Biochemist: A lone leucine lies among the asparagines and glutamines of this site, on a ricin B lectin domain-containing protein from Flavobacteriaceae.

The target sequence is: MKTTNLIIKAFNDTNYCWEAFPSTKNEEIAMNTYDPENQDQKWTIIDSKITINTKNQGAKVAESYPNNNRLETSNNHPNDVDQVFNFQHVKGQDSNVYFISCNTKNQGLLYVYGNSKNHQGIGLREYNHSDTELYWVIE

The starting nanobody is: QVQLVESGGGLVQAGGSLRLSCAASGITFSDYFLAWYRQDPGKQRALVARINPDGRIYYDDSVKGRFTISRDNAKNTVHLQMNSLKPEDTAVYYCNANSWEEGANYWGQGTQVTVSS

Predicted starting complex, target first:
Amino acid sequence: MKTTNLIIKAFNDTNYCWEAFPSTKNEEIAMNTYDPENQDQKWTIIDSKITINTKNQGAKVAESYPNNNRLETSNNHPNDVDQVFNFQHVKGQDSNVYFISCNTKNQGLLYVYGNSKNHQGIGLREYNHSDTELYWVIE
Amino acid sequence: QVQLVESGGGLVQAGGSLRLSCAASGITFSDYFLAWYRQDPGKQRALVARINPDGRIYYDDSVKGRFTISRDNAKNTVHLQMNSLKPEDTAVYYCNANSWEEGANYWGQGTQVTVSS
């Protein structure tokens, strides 16, 4: 798997991808329309962390907030299990299609989903192999 | 059906020790991440210790040096040795087993640990 300058696109509609919103109150990670010029859509995987160099707030990592059903950008904390993600190829799909999961501090193993109805929300839920909201195209 | 059953909780005086055990039926622990969580009244469950399938171990800072997690794949069990107990260790402790390969995330019923001052 490619590990730098990644675009993490929703399988259900690849016009939408992960974006860091560091200017928001909650520093939320959500989906937005793909823009190849947007630095806040370009991720790097280092040591099982999903890292980004944001336009306005510098280096951050993705962090799971299962109790709030979202991902946020946060400062890197080496021992924070909510900042460690696993990428697993989705059997039966193209080689660039993955589940993204976190063995969370509060709820154990959860999977990142993208809300296919509003094309914005990213959250965490229990595994379901047939749930295509859990599928991510990583380019 | 998968079932995780905790045992070994109880009442102990500060400075004492307890050994928690969790036995599984319906799964084989050898490929699972195994963990102990605790829950305080009115709060979310919090990770105390985890042992990976490859043997790597995580401890919460508040228990490092006092608690030891171990697994026994032959007996299909996971344990938490709790030494030098403090009143703030009082909580319900839950066994957790999960697997990326199966997407599994199983929980036990919990066992109460009470540490009196």

Numbering runs sequentially along each chain, without an antibody scheme. How do the two meet?

Structural biologist: All structures and outcomes here are computed, with no experiment to confirm them. That leucine, target Leu109, lies against Asn98, Trp100 and Asn105 of the binder's CDR3 loop. CDR2 reaches target Val81 and Asn103, while the framework meets the target loop from Thr104 to Gln107.

Biochemist: What does p.Gly103Leu do in the first round?

Structural biologist: Computed binding goes down sharply. Gly103 in CDR3 only grazes target Leu109, Tyr111 and Tyr127, and with leucine the complex cannot be modelled confidently. This version of the loop may need glycine's flexibility or small size.

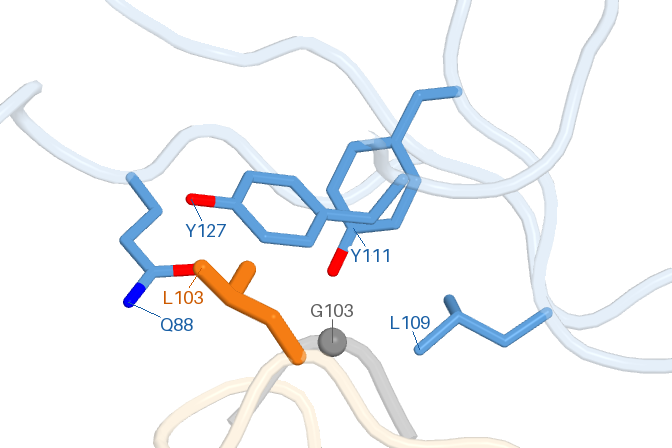
Close-up of p.Gly103Leu, with the old residue gray, the new orange, and target Gln88, Leu109, Tyr111 and Tyr127 blue. Dashes in these pictures mark polar contacts in a single prediction; the text counts only contacts that most of the models share.

Biochemist: And p.Glu102Asp/p.Asn105Phe, both in CDR3?

Structural biologist: The pair ranks far lower than the start. Binder Glu102 brushes target Tyr127, while binder Asn105 hydrogen-bonds to target Glu126 and the backbone of Gln107 and Leu109. The variant has no reliable placement. A phenyl ring cannot replace an amide's hydrogen bonds, though either substitution could be responsible.

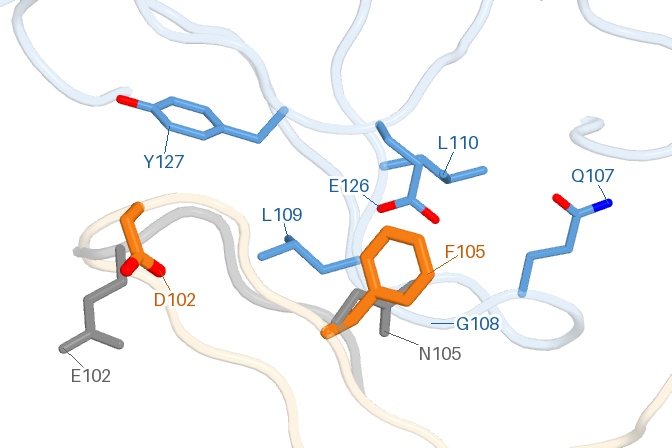
The p.Glu102Asp/p.Asn105Phe variant laid onto the earlier pose, beside target Gln107, Gly108, Leu109, Glu126 and Tyr127.

Biochemist: What about p.Arg50Leu in CDR2?

Structural biologist: It is a much poorer predicted binder. Binder Arg50 rests against target Asn103, hydrogen-bonding to its side chain and backbone. Leucine is shorter and has no side-chain donors, which may be why no convincing pose emerges.

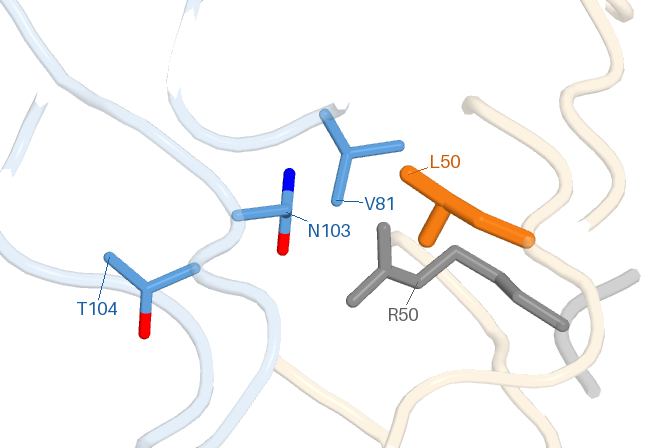
The p.Arg50Leu substitution beside target Val81, Asn103 and Thr104.

Biochemist: How does p.Asn105Gln fare?

Structural biologist: Computed binding goes up greatly, making this the best design so far. Glutamine carries the same amide one carbon farther out. It still lies against target Gly108 and Leu109 and bonds to the Leu109 backbone, but gives up asparagine's bonds to Gln107 and Glu126. Elsewhere, the backbone of binder Glu101 gains a hydrogen bond to target Gln88. The extra reach perhaps lets CDR3 settle more comfortably.

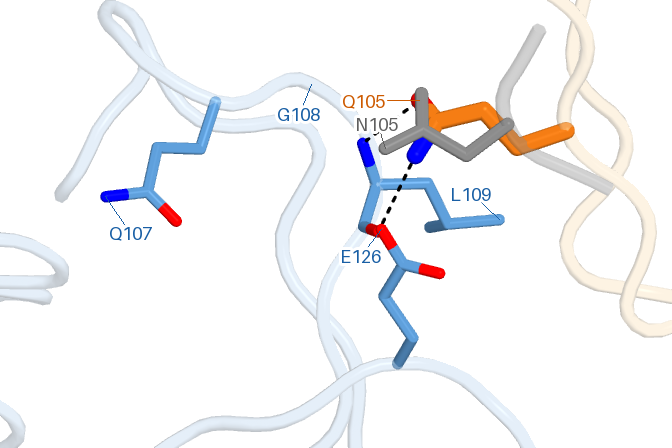
The p.Asn105Gln substitution with target Gln107, Gly108, Leu109 and Glu126.

Biochemist: With Gln105 carried forward, what comes of p.Ser99Ala?

Structural biologist: It ranks lower. Ser99 in CDR3 skims target Leu109 and Tyr111, and alanine skims only Leu109. Such faint contacts explain little, though the hydroxyl might help shape the loop.

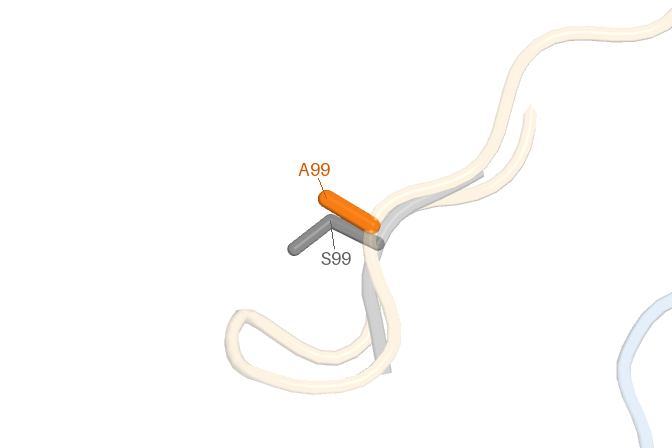
Close-up of p.Ser99Ala in the binder.

Biochemist: And p.Ala104Ile, farther along that loop?

Structural biologist: That is computed to be strongly unfavorable. Either side chain only grazes target Leu109, and binder Tyr37 even gains a hydrogen bond to the backbone of target Gly108. The contacts don't account for the drop.

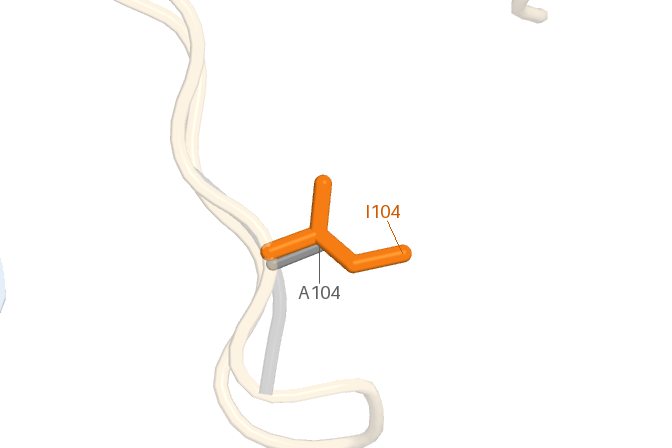
Close-up of p.Ala104Ile in the binder.

Biochemist: What happens with p.Trp100Tyr/p.Gly103Leu?

Structural biologist: It ranks better and becomes the best design so far. Binder Tyr100 keeps tryptophan's packing against target Asn86 and Leu109, though not Gln88, and its backbone hydrogen bond moves from target Tyr111 to Gln88. Where glycine hardly makes contact, binder Leu103 nestles against target Phe99, Tyr111 and Tyr127, an aromatic patch suited to a hydrophobic side chain. Binder Tyr37 and Gln105 gain bonds to the target backbone at Gly108 and Gln107, respectively, while binder Glu101 loses its bond to Gln88.

The same leucine is unfavorable in the starting design, so its effect seems to depend on having Tyr100, Gln105 or both. Neither substitution in this round can take the credit alone.

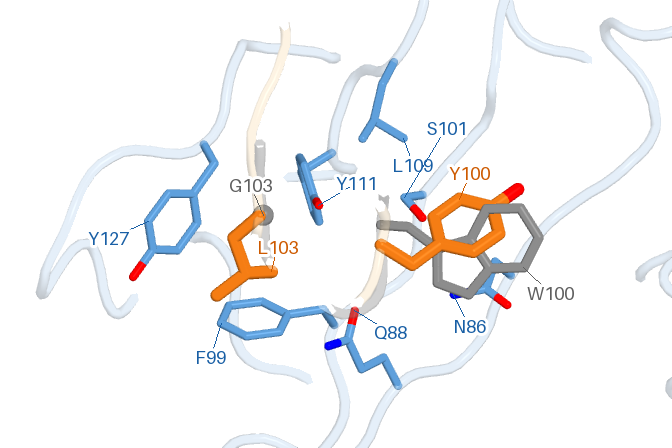
The p.Trp100Tyr/p.Gly103Leu pair with target Asn86, Gln88, Phe99, Leu109, Tyr111 and Tyr127.

Biochemist: Keeping Tyr100, Leu103 and Gln105, how does p.Tyr58Trp/p.Ser99Val compare?

Structural biologist: It ranks far worse. In CDR2, Trp58 keeps tyrosine's contact with target Val81 and adds a hydrogen bond to the backbone of target Asn79. Binder Val99 loses serine's light touch on target Tyr111, and framework Trp107 comes away from target Gln107. Added bulk at either position may shift the binder, outweighing the new bond.

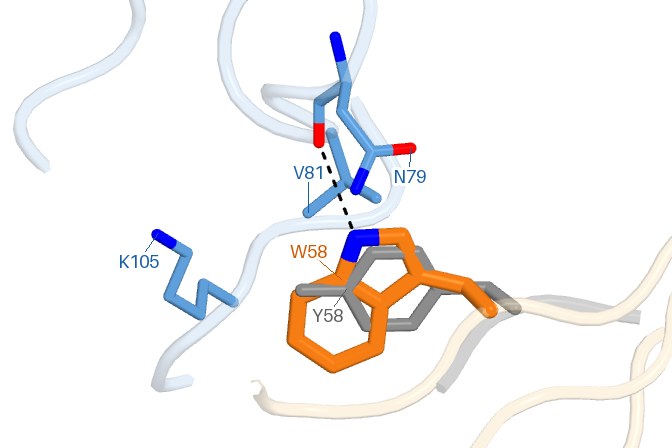
The p.Tyr58Trp substitution beside target Asn79, Val81 and Lys105.

Biochemist: What does p.Arg50Leu do in this background?

Structural biologist: Computed binding goes down steeply. Leucine scarcely reaches target Asn103, so arginine's hydrogen bonds and packing disappear. Binder Gln44 also leaves target Asn67, and binder Gln105 and Trp107 lose hold of target Gln107, with the tryptophan now against Gly108. Losses in both backgrounds suggest that Arg50 anchors the interface.

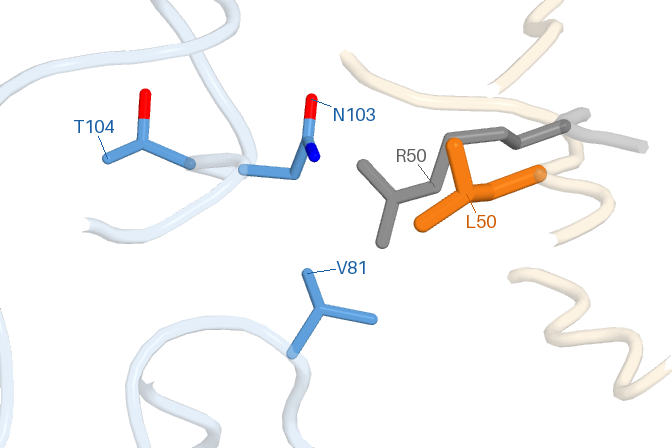
The p.Arg50Leu substitution with target Val81, Asn103 and Thr104.

Biochemist: And p.Tyr58His/p.Leu103Arg?

Structural biologist: This is a far poorer predicted binder. Beforehand, binder Tyr58 covers target Val81 and binder Leu103 meets the aromatic patch; afterward, the pose is uncertain. A charge may suit that patch badly, but the smaller, more polar histidine could also contribute.

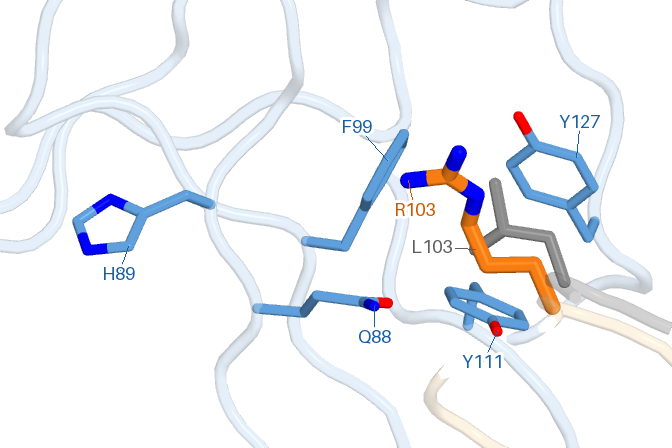
The p.Leu103Arg substitution near target Gln88, His89, Phe99, Tyr111 and Tyr127.

Biochemist: What about p.Tyr58His/p.Ser99Ala?

Structural biologist: It ranks much lower. Histidine still contacts target Val81, and alanine again loses the faint touch on target Tyr111. Since p.Ser99Ala is unfavorable alone in an earlier background, it probably contributes, while histidine may cover the valine less well.

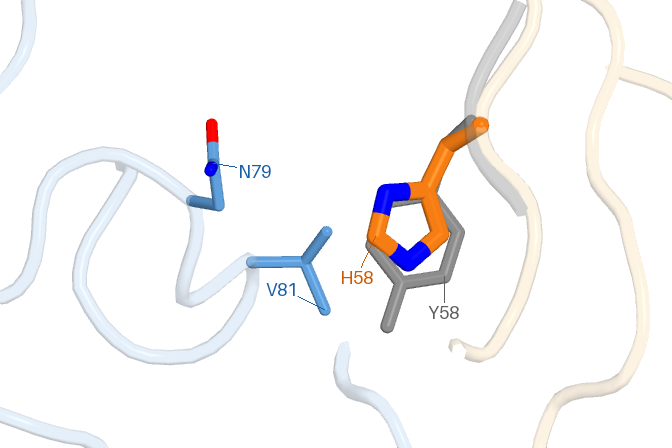
The p.Tyr58His substitution beside target Asn79 and Val81.

Biochemist: How does the round with p.Ala104Phe go?

Structural biologist: Computed binding goes down. Alanine only brushes target Leu109, whereas phenylalanine lies against target Tyr127 and His129. Hydrogen bonds also appear from the binder's Leu103 backbone to target Tyr111, and from binder Gln105 to target Glu126. These gains leave the result unexplained, but with isoleucine also unfavorable, the loop may prefer a small residue here.

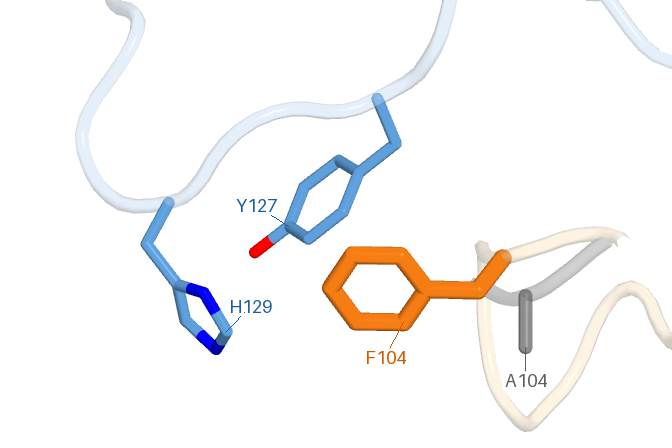
The p.Ala104Phe substitution with target Tyr127 and His129.

Biochemist: And p.Pro53Asp in CDR2?

Structural biologist: It ranks far worse. Neither residue makes a lasting contact with the target, so the cause is unclear. Proline restricts the backbone and might hold CDR2 in a useful shape.

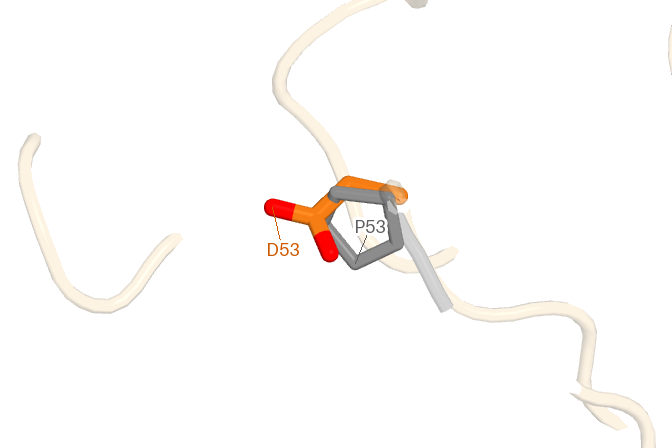
Close-up of p.Pro53Asp in the binder.

Biochemist: What follows from p.Tyr100Arg?

Structural biologist: It is computed to be highly unfavorable. Arginine retains the packing against target Asn86 and Leu109 and the backbone bond to Gln88, and adds a hydrogen bond to target Ser101. The contacts show no loss, so I can only infer that a flat, neutral ring suits this surface better than a flexible, charged chain.

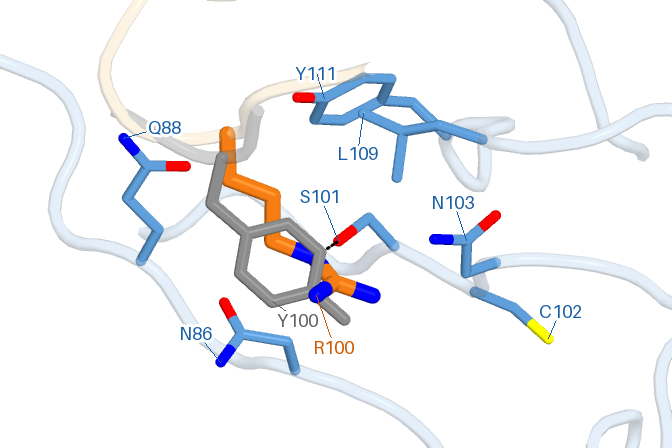
The p.Tyr100Arg substitution among target Asn86, Gln88, Ser101, Leu109 and Tyr111.

Biochemist: How about p.Asn98Asp/p.Leu103Ala?

Structural biologist: Computed binding goes down a long way, and no dependable pose remains. Binder Asn98 normally hydrogen-bonds to target Asn103 and sits against Leu109. Aspartate swaps its donor group for a negative charge, while alanine removes most of the side chain that meets the aromatic patch. Either could be costly.

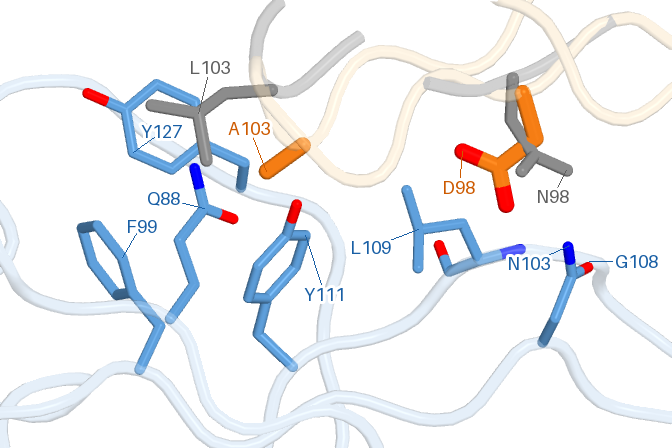
The p.Asn98Asp/p.Leu103Ala variant laid onto the earlier pose, with target Phe99, Asn103, Leu109, Tyr111 and Tyr127.

Biochemist: And p.Tyr100Phe?

Structural biologist: It ranks about level, and tyrosine stays. Phenylalanine makes the same contacts with target Asn86 and Leu109 and the same backbone bond to Gln88. The ring therefore appears to matter more than the hydroxyl.

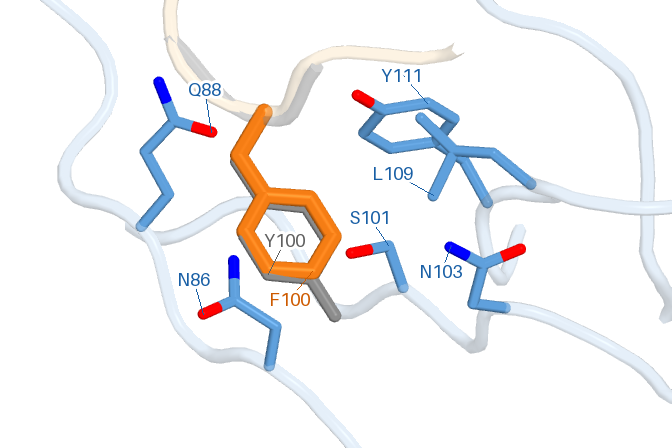
The p.Tyr100Phe substitution among target Asn86, Gln88, Ser101, Leu109 and Tyr111.

Biochemist: What does p.Phe33Tyr/p.Ser99Leu give?

Structural biologist: A much poorer predicted binder. Phe33 in CDR1 just grazes target Asn103, as binder Ser99 does target Leu109 and Tyr111, and the variant cannot be placed with confidence. Every variant replacing Ser99 ranks lower, which casts suspicion on the leucine without clearing the tyrosine.

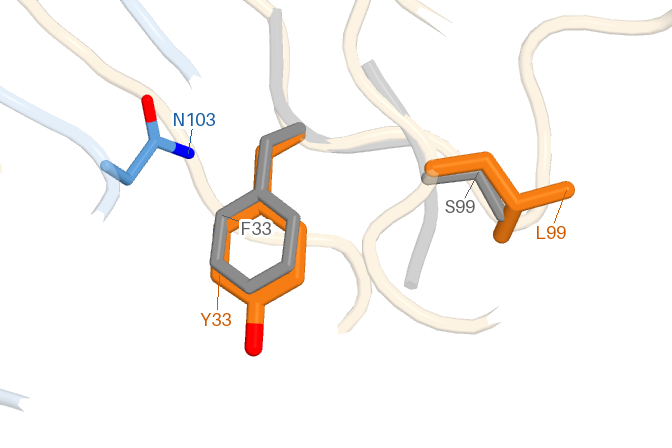
The p.Phe33Tyr/p.Ser99Leu variant laid onto the earlier pose, near target Asn103.

Biochemist: And p.Tyr100Asp/p.Leu103Ile?

Structural biologist: That ranks far lower, with no trustworthy pose to inspect. Aspartate replaces the ring against target Asn86 and Leu109 with a short, charged group. Isoleucine branches closer to the backbone than leucine and might fit the aromatic patch differently. Their effects cannot be separated here.

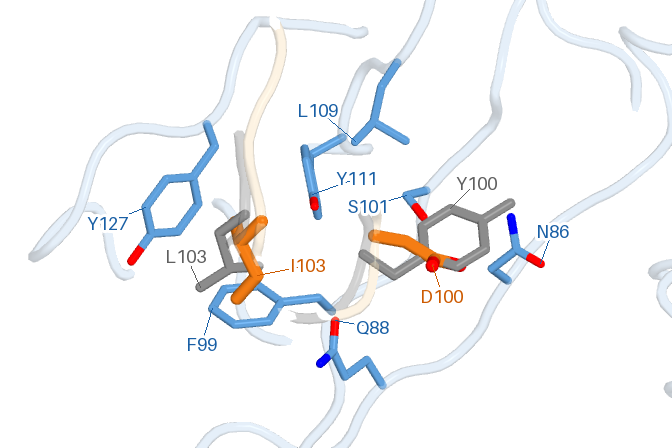
The p.Tyr100Asp/p.Leu103Ile pair with target Asn86, Gln88, Phe99, Leu109, Tyr111 and Tyr127.

Biochemist: Which design ranks highest overall?

Structural biologist: The one carrying p.Trp100Tyr/p.Gly103Leu/p.Asn105Gln. It is a far better predicted binder than the start, and its interface is modelled with confidence.

Its sequence is: QVQLVESGGGLVQAGGSLRLSCAASGITFSDYFLAWYRQDPGKQRALVARINPDGRIYYDDSVKGRFTISRDNAKNTVHLQMNSLKPEDTAVYYCNANSYEELAQYWGQGTQVTVSS

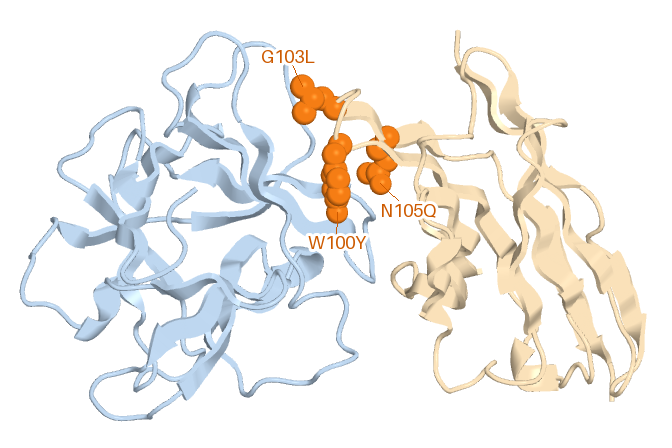
The whole final complex, with the target pale blue, the binder pale orange and the side chains that differ from the start as orange spheres.

Biochemist: So what does this target want from a binder?

Structural biologist: The predictions favor a CDR3 gathered around target Leu109, with a neutral amide at binder position 98, tyrosine or phenylalanine at 100, and glutamine at 105 to reach the target backbone. In that setting, they favor leucine at binder position 103 against target Phe99, Tyr111 and Tyr127.

Outside CDR3, they favor keeping binder Arg50 to hydrogen-bond with target Asn103, and binder Tyr58 over target Val81. Framework Tyr37, Arg45, Leu47 and Trp107 hold the target loop from Thr104 to Gly108, and framework Gln44 meets target Asn67, although no round varies these residues.

The predictions argue against charge at binder position 100, bulk at 104, and replacing Arg50, Pro53 or Ser99. Charge at binder position 98 or 103 and changes at 58 also look unfavorable, though only from paired substitutions. They favor preserving the small residues that may shape the loops, even where a larger side chain offers extra contacts.